The target is Autophagy-related protein: MSFKSEHPIDRRKSEAERIRSKYPDRIPVICEKADKSDIPDIDKKKYLVPADLTVGQFMYVIRKRIKLPPERAIFIFIRNVIPQQASLMSTIYEEEKDEDGFLYITYTGENTFG

The starting binder is a nanobody, numbered sequentially rather than by an antibody scheme: EVKLVESGGGLVQPGGSLRLSCAASGRTYGLSLMGWYRQTPGKQRDLVAGIDLRGLTFYGDSVKGRFTISRDNTKNTVYLQMNSLKPEDTAVYYCAAVRISSSTNRIDNYWGQGTQVTVSS

The two are predicted to dock like this:
């Protein structure tokens, strides 16, 4: 089940606000697998990400959490767009955060939406 | 805490070679990914190369086949061998490291001060 379907918007807003207040140099990120991708599931969906982490560095974190073999490709999407790997997560957060205050990232083994 | 110190930058002619080093000191346990980014004025930092604890490597498209990253885990040091240098490789090169905690959702990121590489005749 998706993070949004498991948690009402008021709870999501309160949690994002709590994270931003307690950890002002961190951004709250939700990372989820695309519904029909055959890539392994991630064991933790919620991350506190340093403002100066790049997208490429975050993709490595996902690879490690799902124990993806080095020969397998991974792609991430934010609002159906593949972000540039050099972009800072904080820049993307300010531009693409959800109304609830989280940044939602989808990962997949395919370079297209499922 | 972690400190990253780059060395090996300088001025080199097109077609030449340089070897960069980045030494990590301090609380270096758990530094999973280390690597290099480069930046020219007015642009974002671009990935050059990355390497993890087990030797898995990643390269930016513009440097594949010309640059080689390696890592000495006993010295907590990564190296970037840069061959067939072009004027387009002129940039400040920054060392980066990522710590990933398996028991928490915490990710730590560290950057060095940068070292200038200039490729010109």
């Amino acid at each position: 089940m998706s993070f949004k379907s498991e948690h009402p918007i008021d709870r999501r807003k309160s949690e994002a606000e709590r994270i931003r207040s307690k950890y002002p140099d961190r951004i709250p990120v939700i990372c989820e697998k695309a519904d029909k991708s055959d890539i392994p599931d991630i064991d933790k969906k919620k991350y506190l990400v340093p403002a100066d982490l790049t997208v490429g560095q975050f993709m490595y974190v996902i690879r490690k959490r799902i124990k993806l073999p080095p020969e397998r490709a991974i792609f991430i999407f934010i609002r159906n767009v593949i972000p540039q790997q050099a972009s800072l997560m904080s820049t993307i957060y300010e531009e693409e955060k959800d109304e609830d205050g989280f940044l939602y990232i989808t990962y997949t083994g395919e370079n297209t939406f499922g | 805490e972690v400190k990253l110190v780059e060395s090996g930058g300088g001025l080199v002619q097109p077609g030449g070679s340089l070897r960069l080093s980045c030494a990590a000191s301090g609380r270096t346990y758990g530094l999973s990914l280390m690597g290099w980014y480069r930046q020219t004025p007015g642009k974002q930092r671009d990935l050059v190369a990355g390497i993890d604890l087990r030797g898995l490597t990643f390269y930016g498209d513009s440097v594949k086949g010309r640059f080689t990253i390696s890592r000495d885990n006993t010295k907590n040091t990564v190296y970037l061998q840069m061959n067939s240098l072009k004027p387009e490789d002129t940039a400040v090169y920054y060392c980066a490291a990522v710590r990933i905690s398996s028991s928490t959702n915490r990710i730590d990121n560290y950057w060095g001060q940068g070292t200038q590489v200039t490729v010109s005749s």

All structures and shifts in binding described here are computed, and none has been checked by experiment.

What happens when the binder changes L to P at position 33, in CDR1, and N to K at position 109, in CDR3? L33 rests on target Y60, while N109 contacts target P50 and L53 and hydrogen-bonds to target Q57 and the target D52 backbone.

The calculation strongly disfavors the pair, so the starting design remains the incumbent, the best so far. No reliable binding pose emerges. Proline may distort the backbone, and lysine may be too long to reproduce asparagine's bonds.

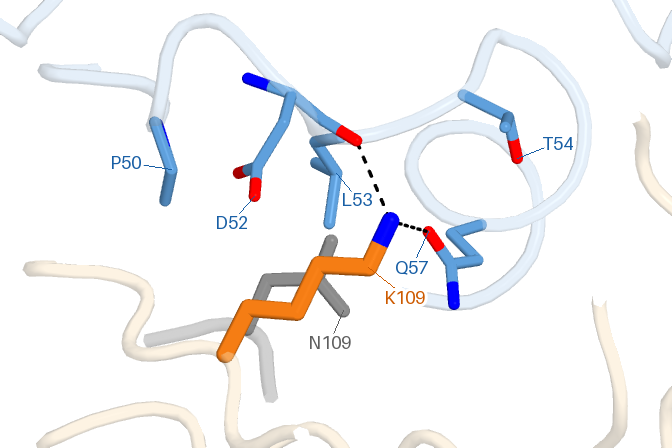
N to K at position 109, with the old side chain gray, the new one orange, and target residues including D52 and Q57 blue. In every panel, a dashed line is a polar contact in that particular model; the text follows the consensus of the predictions, so the two can differ.

How do V to A at position 98 and I to R at position 107 fare? In CDR3, V98 touches target Q57, and I107 sits among target Y47, P50, L53, F58 and V61, its backbone bonded to target R26.

They bring a large predicted loss, and the binder's placement is uncertain. A charge probably suits this hydrophobic patch poorly, though alanine could also contribute.

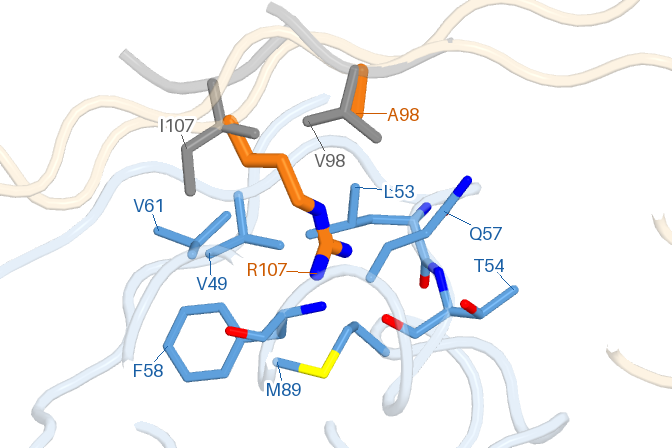
Binder R107 and A98 overlaid on the incumbent's pose, near target L53, Q57, F58 and V61.

What follows from L to D at position 33 with R to Y at position 106? L33 contacts target Y60, and R106, in CDR3, lies near the likewise positive target R26.

The modelled interaction gets much weaker, with no dependable pose. Any relief of charge repulsion may be outweighed by losing leucine against the aromatic ring.

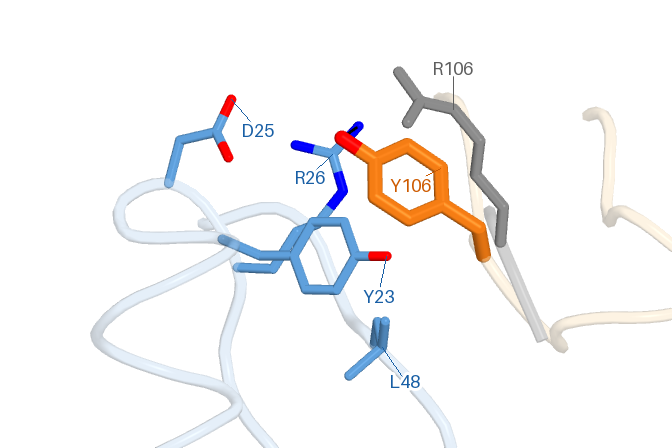
R to Y at position 106, near target Y23, D25, R26 and L48.

What about F to Y at position 58 and N to D at position 109? Binder F58, in CDR2, leans on target Y60, and N109 bonds to target D52 and Q57.

The predicted loss is large and leaves no trustworthy contacts to inspect. Aspartate keeps asparagine's shape, but its side chain cannot donate hydrogen bonds and may be repelled by target D52.

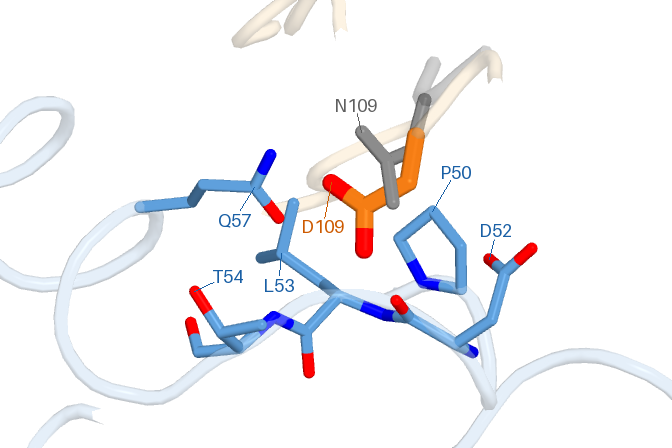
N to D at position 109, overlaid on the incumbent's pose near target D52 and Q57.

How does the binder respond to L to I at position 33, beside target Y60, and N to I at position 109, beside target D52 and Q57?

It is predicted to bind much more weakly and cannot be placed reliably. The loss of the hydrogen-bonding amide at 109 is a plausible cause.

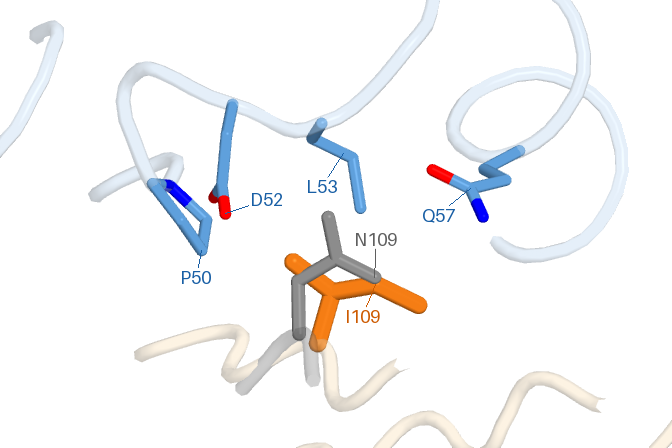
N to I at position 109, among target P50, D52, L53 and Q57.

What comes of V to A at position 98 and N to S at position 109, where both original residues touch target Q57?

This round is heavily disfavored by the calculation, and the complex is poorly defined. Serine is polar, but both replacements may be too short to reach their partners.

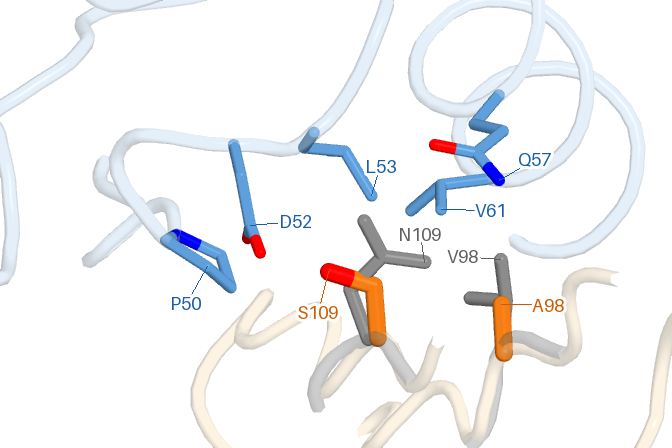
Binder S109 and A98 overlaid on the incumbent's pose, near target D52, Q57 and V61.

Where do L to V at position 33 and N to F at position 109 lead? The leucine meets target Y60, and the asparagine lies against target P50 and L53 while making its hydrogen bonds.

They lead to a large predicted loss, without a credible pose. Phenylalanine may crowd the site while offering no side-chain hydrogen bonds.

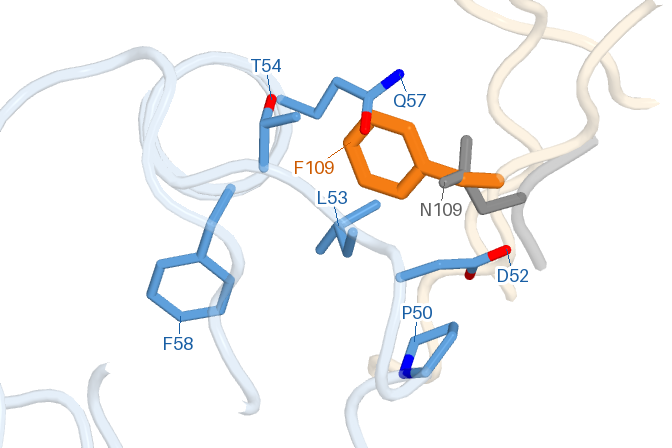
N to F at position 109, overlaid on the incumbent's pose near target P50, L53 and Q57.

What is the effect of V to I at position 98, next to target Q57, with I to A at position 107, in the hydrophobic patch around target Y47 and F58?

Predicted binding is about unchanged, and the incumbent stays. I98 still touches target Q57. A107 keeps the backbone bond to target R26 but gives up the hydrophobic contacts, while binder framework residues Y37 and R45 now meet target A86. These additions or the larger residue at 98 may compensate.

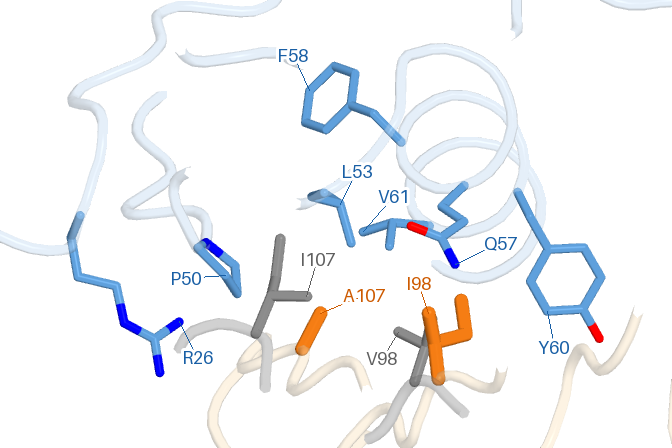
Binder A107 and I98, near target R26, L53, Q57 and F58.

How does S to G at position 32 combine with N to D at position 109? S32, in CDR1, only grazes target Y60 and K64, whereas N109 bonds to target D52 and Q57.

The modelled interaction weakens sharply, and no clear pose remains. Aspartate has now accompanied a large loss with two different partners, which casts suspicion on it without isolating it.

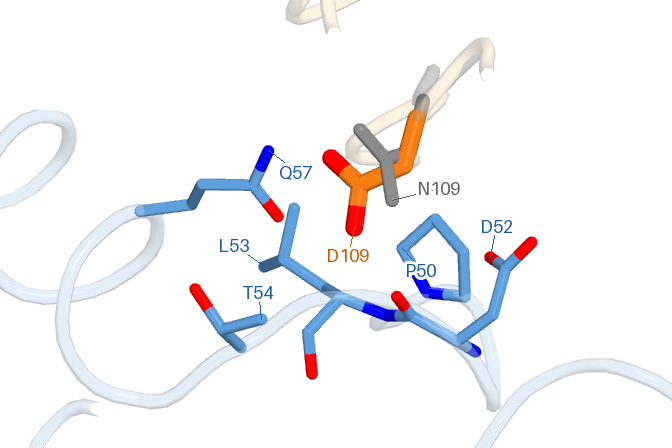
N to D at position 109, overlaid on the incumbent's pose beside target D52, T54 and Q57.

What results from L to N at position 56, a CDR2 contact with target P70, and N to I at position 109, the partner of target D52 and Q57?

Much weaker binding is predicted, with the arrangement in doubt. The missing amide at 109 is again a likely factor, and a polar residue may also suit target P70 less well.

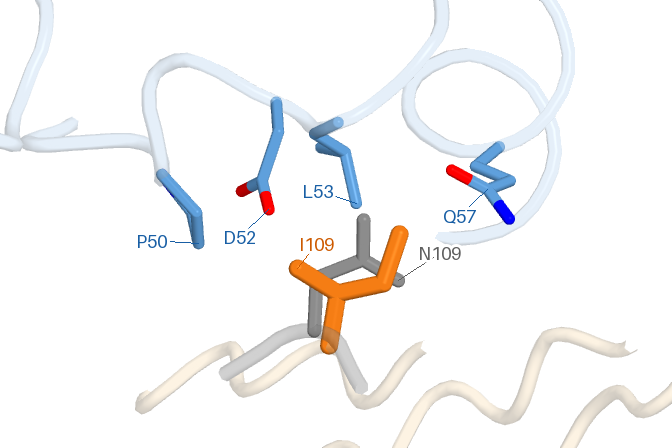
N to I at position 109, beside target P50, D52, L53 and Q57.

What does the calculation make of L to T at position 33 and V to A at position 98, which touch target Y60 and Q57 respectively?

It strongly disfavors them and finds no convincing pose. N109 is intact here, so trimming these hydrophobic side chains appears damaging in its own right.

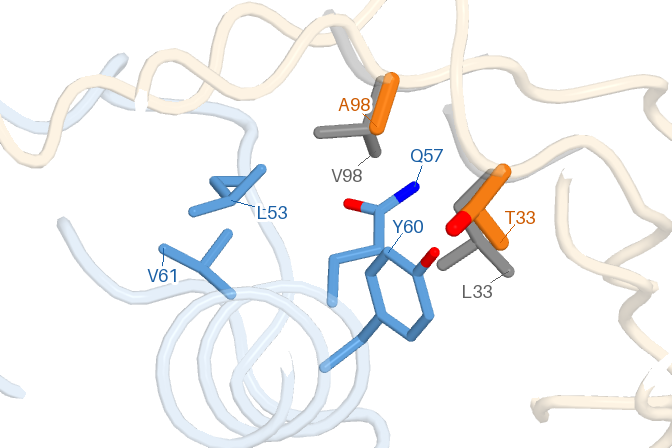
Binder T33 and A98 overlaid on the incumbent's pose, near target Q57, Y60 and V61.

What happens with V to L at position 98 and N to G at position 105? V98 contacts target Q57, while N105, in CDR3, lies against target K46 and Y47 and bonds to the K46 backbone.

The result is a large predicted gain, and this design becomes the incumbent. L98 keeps the contact with target Q57. The backbones of G105 and I107 both bond to the backbone of target L48, and that of binder S103 bonds to target K44. Some contacts go, including the bond from binder D52 to target Y60. Glycine's flexibility probably lets CDR3 pair with the target strand, although leucine's share cannot be separated.

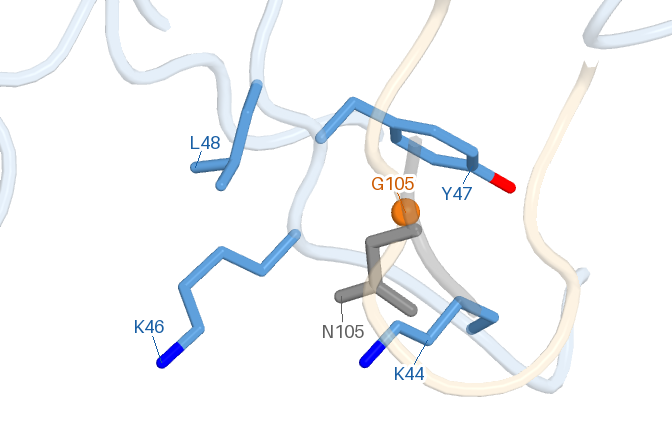
N to G at position 105, alongside target K44, K46, Y47 and L48.

How does this incumbent take S to Y at position 103 and G to V at position 105, whose backbones bond to target K44 and L48 respectively?

It is predicted to bind more weakly, so neither substitution is kept. Y103 finds no lasting contact. V105 touches target K44 and Y47, but the backbone pairing with target L48 disappears, suggesting that branched valine resists the shape glycine allows.

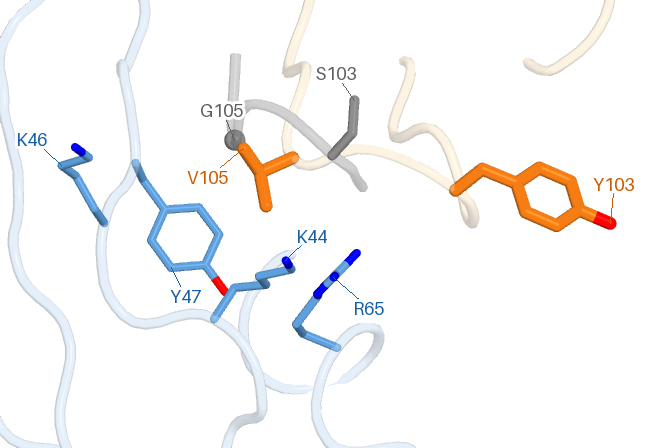
Binder V105 and Y103, with target K44, K46, Y47 and R65.

What about S to W at position 32 with F to V at position 58? S32 now touches target K64 and bonds through its backbone to target Y60, which binder F58 also contacts.

The modelled interaction gets weaker, and the incumbent stands. W32 lies against target V61 and K64 without the backbone bond, while V58 still reaches target Y60. The missing bond or the smaller surface at 58 may be responsible.

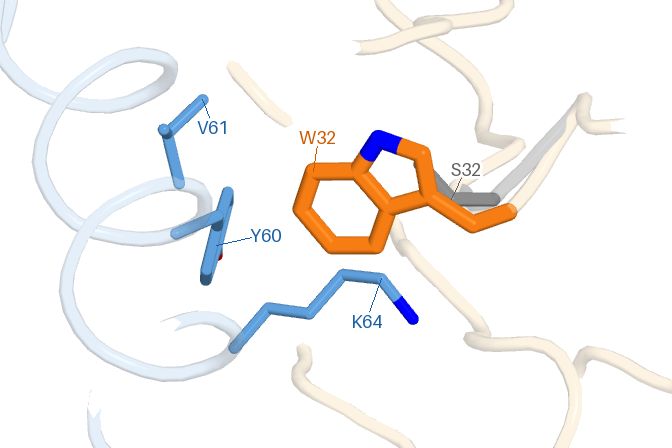
S to W at position 32, near target Y60, V61 and K64.

What follows from S to E at position 103 and R to I at position 106? The S103 backbone bonds to target K44, and R106 rests on target L48, close to target R26.

The pair is favored by the calculation and gives a new incumbent. I106 nestles against target Y23 and L48, whereas E103 only brushes target K44. Binder D52 regains its bond to target Y60, and binder W111 gains one to target D52. Replacing a repelled charge with hydrophobic contact is the likeliest explanation, though neither substitution is tested alone.

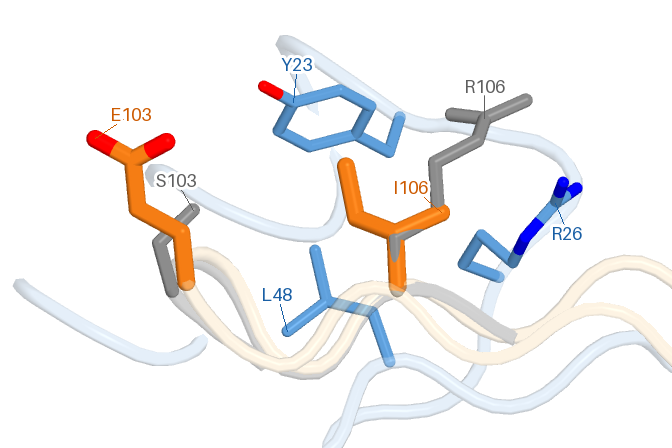
Binder I106 and E103, with target Y23, R26 and L48.

How do D to E at position 108 and N to W at position 109 fare? In CDR3, D108 forms a salt bridge with target R26, and N109 bonds to target D52 and Q57.

A large predicted loss leaves the incumbent in place. E108 hardly reaches target R26. W109 contacts target L53, Q57 and Y60 without asparagine's hydrogen bonds, and binder I107 loses touch with target L53. Added bulk apparently cannot replace well-placed polar contacts.

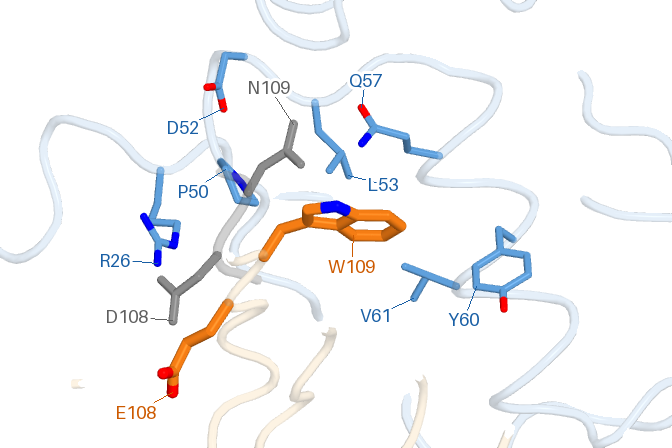
Binder W109 and E108, near target R26, D52, L53, Q57 and Y60.

The best design overall carries L98, E103, G105 and I106 and is predicted to bind much more tightly than the start, in a well-defined pose: EVKLVESGGGLVQPGGSLRLSCAASGRTYGLSLMGWYRQTPGKQRDLVAGIDLRGLTFYGDSVKGRFTISRDNTKNTVYLQMNSLKPEDTAVYYCAALRISSETGIIDNYWGQGTQVTVSS

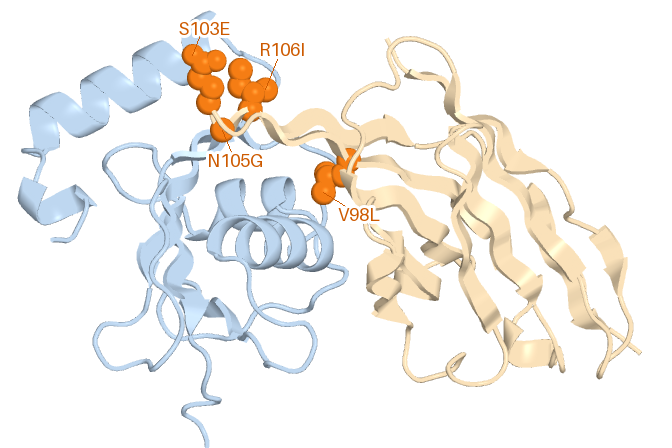
The whole final complex, with the target pale blue, the binder pale orange and the substituted side chains as orange spheres.

Against this target, the predictions favor a CDR3 that pairs its backbone with target L48, apparently helped by glycine at 105. They favor hydrophobic isoleucine over arginine at 106, against target Y23 and L48, along with aspartate at 108 for target R26 and asparagine at 109 for target D52 and Q57. Isoleucine at 107 fills the hydrophobic patch, although alanine is tolerated alongside I98. Around target Y60, the favored design keeps hydrophobic binder residues L33, F58, L98 and I100, plus a hydrogen bond from binder D52.

Because the substitutions all come in pairs, individual preferences remain inferences. With that caution, the predictions argue against replacing binder N109 or L33, shrinking position 98 to alanine, putting valine at 105, or placing arginine at 107.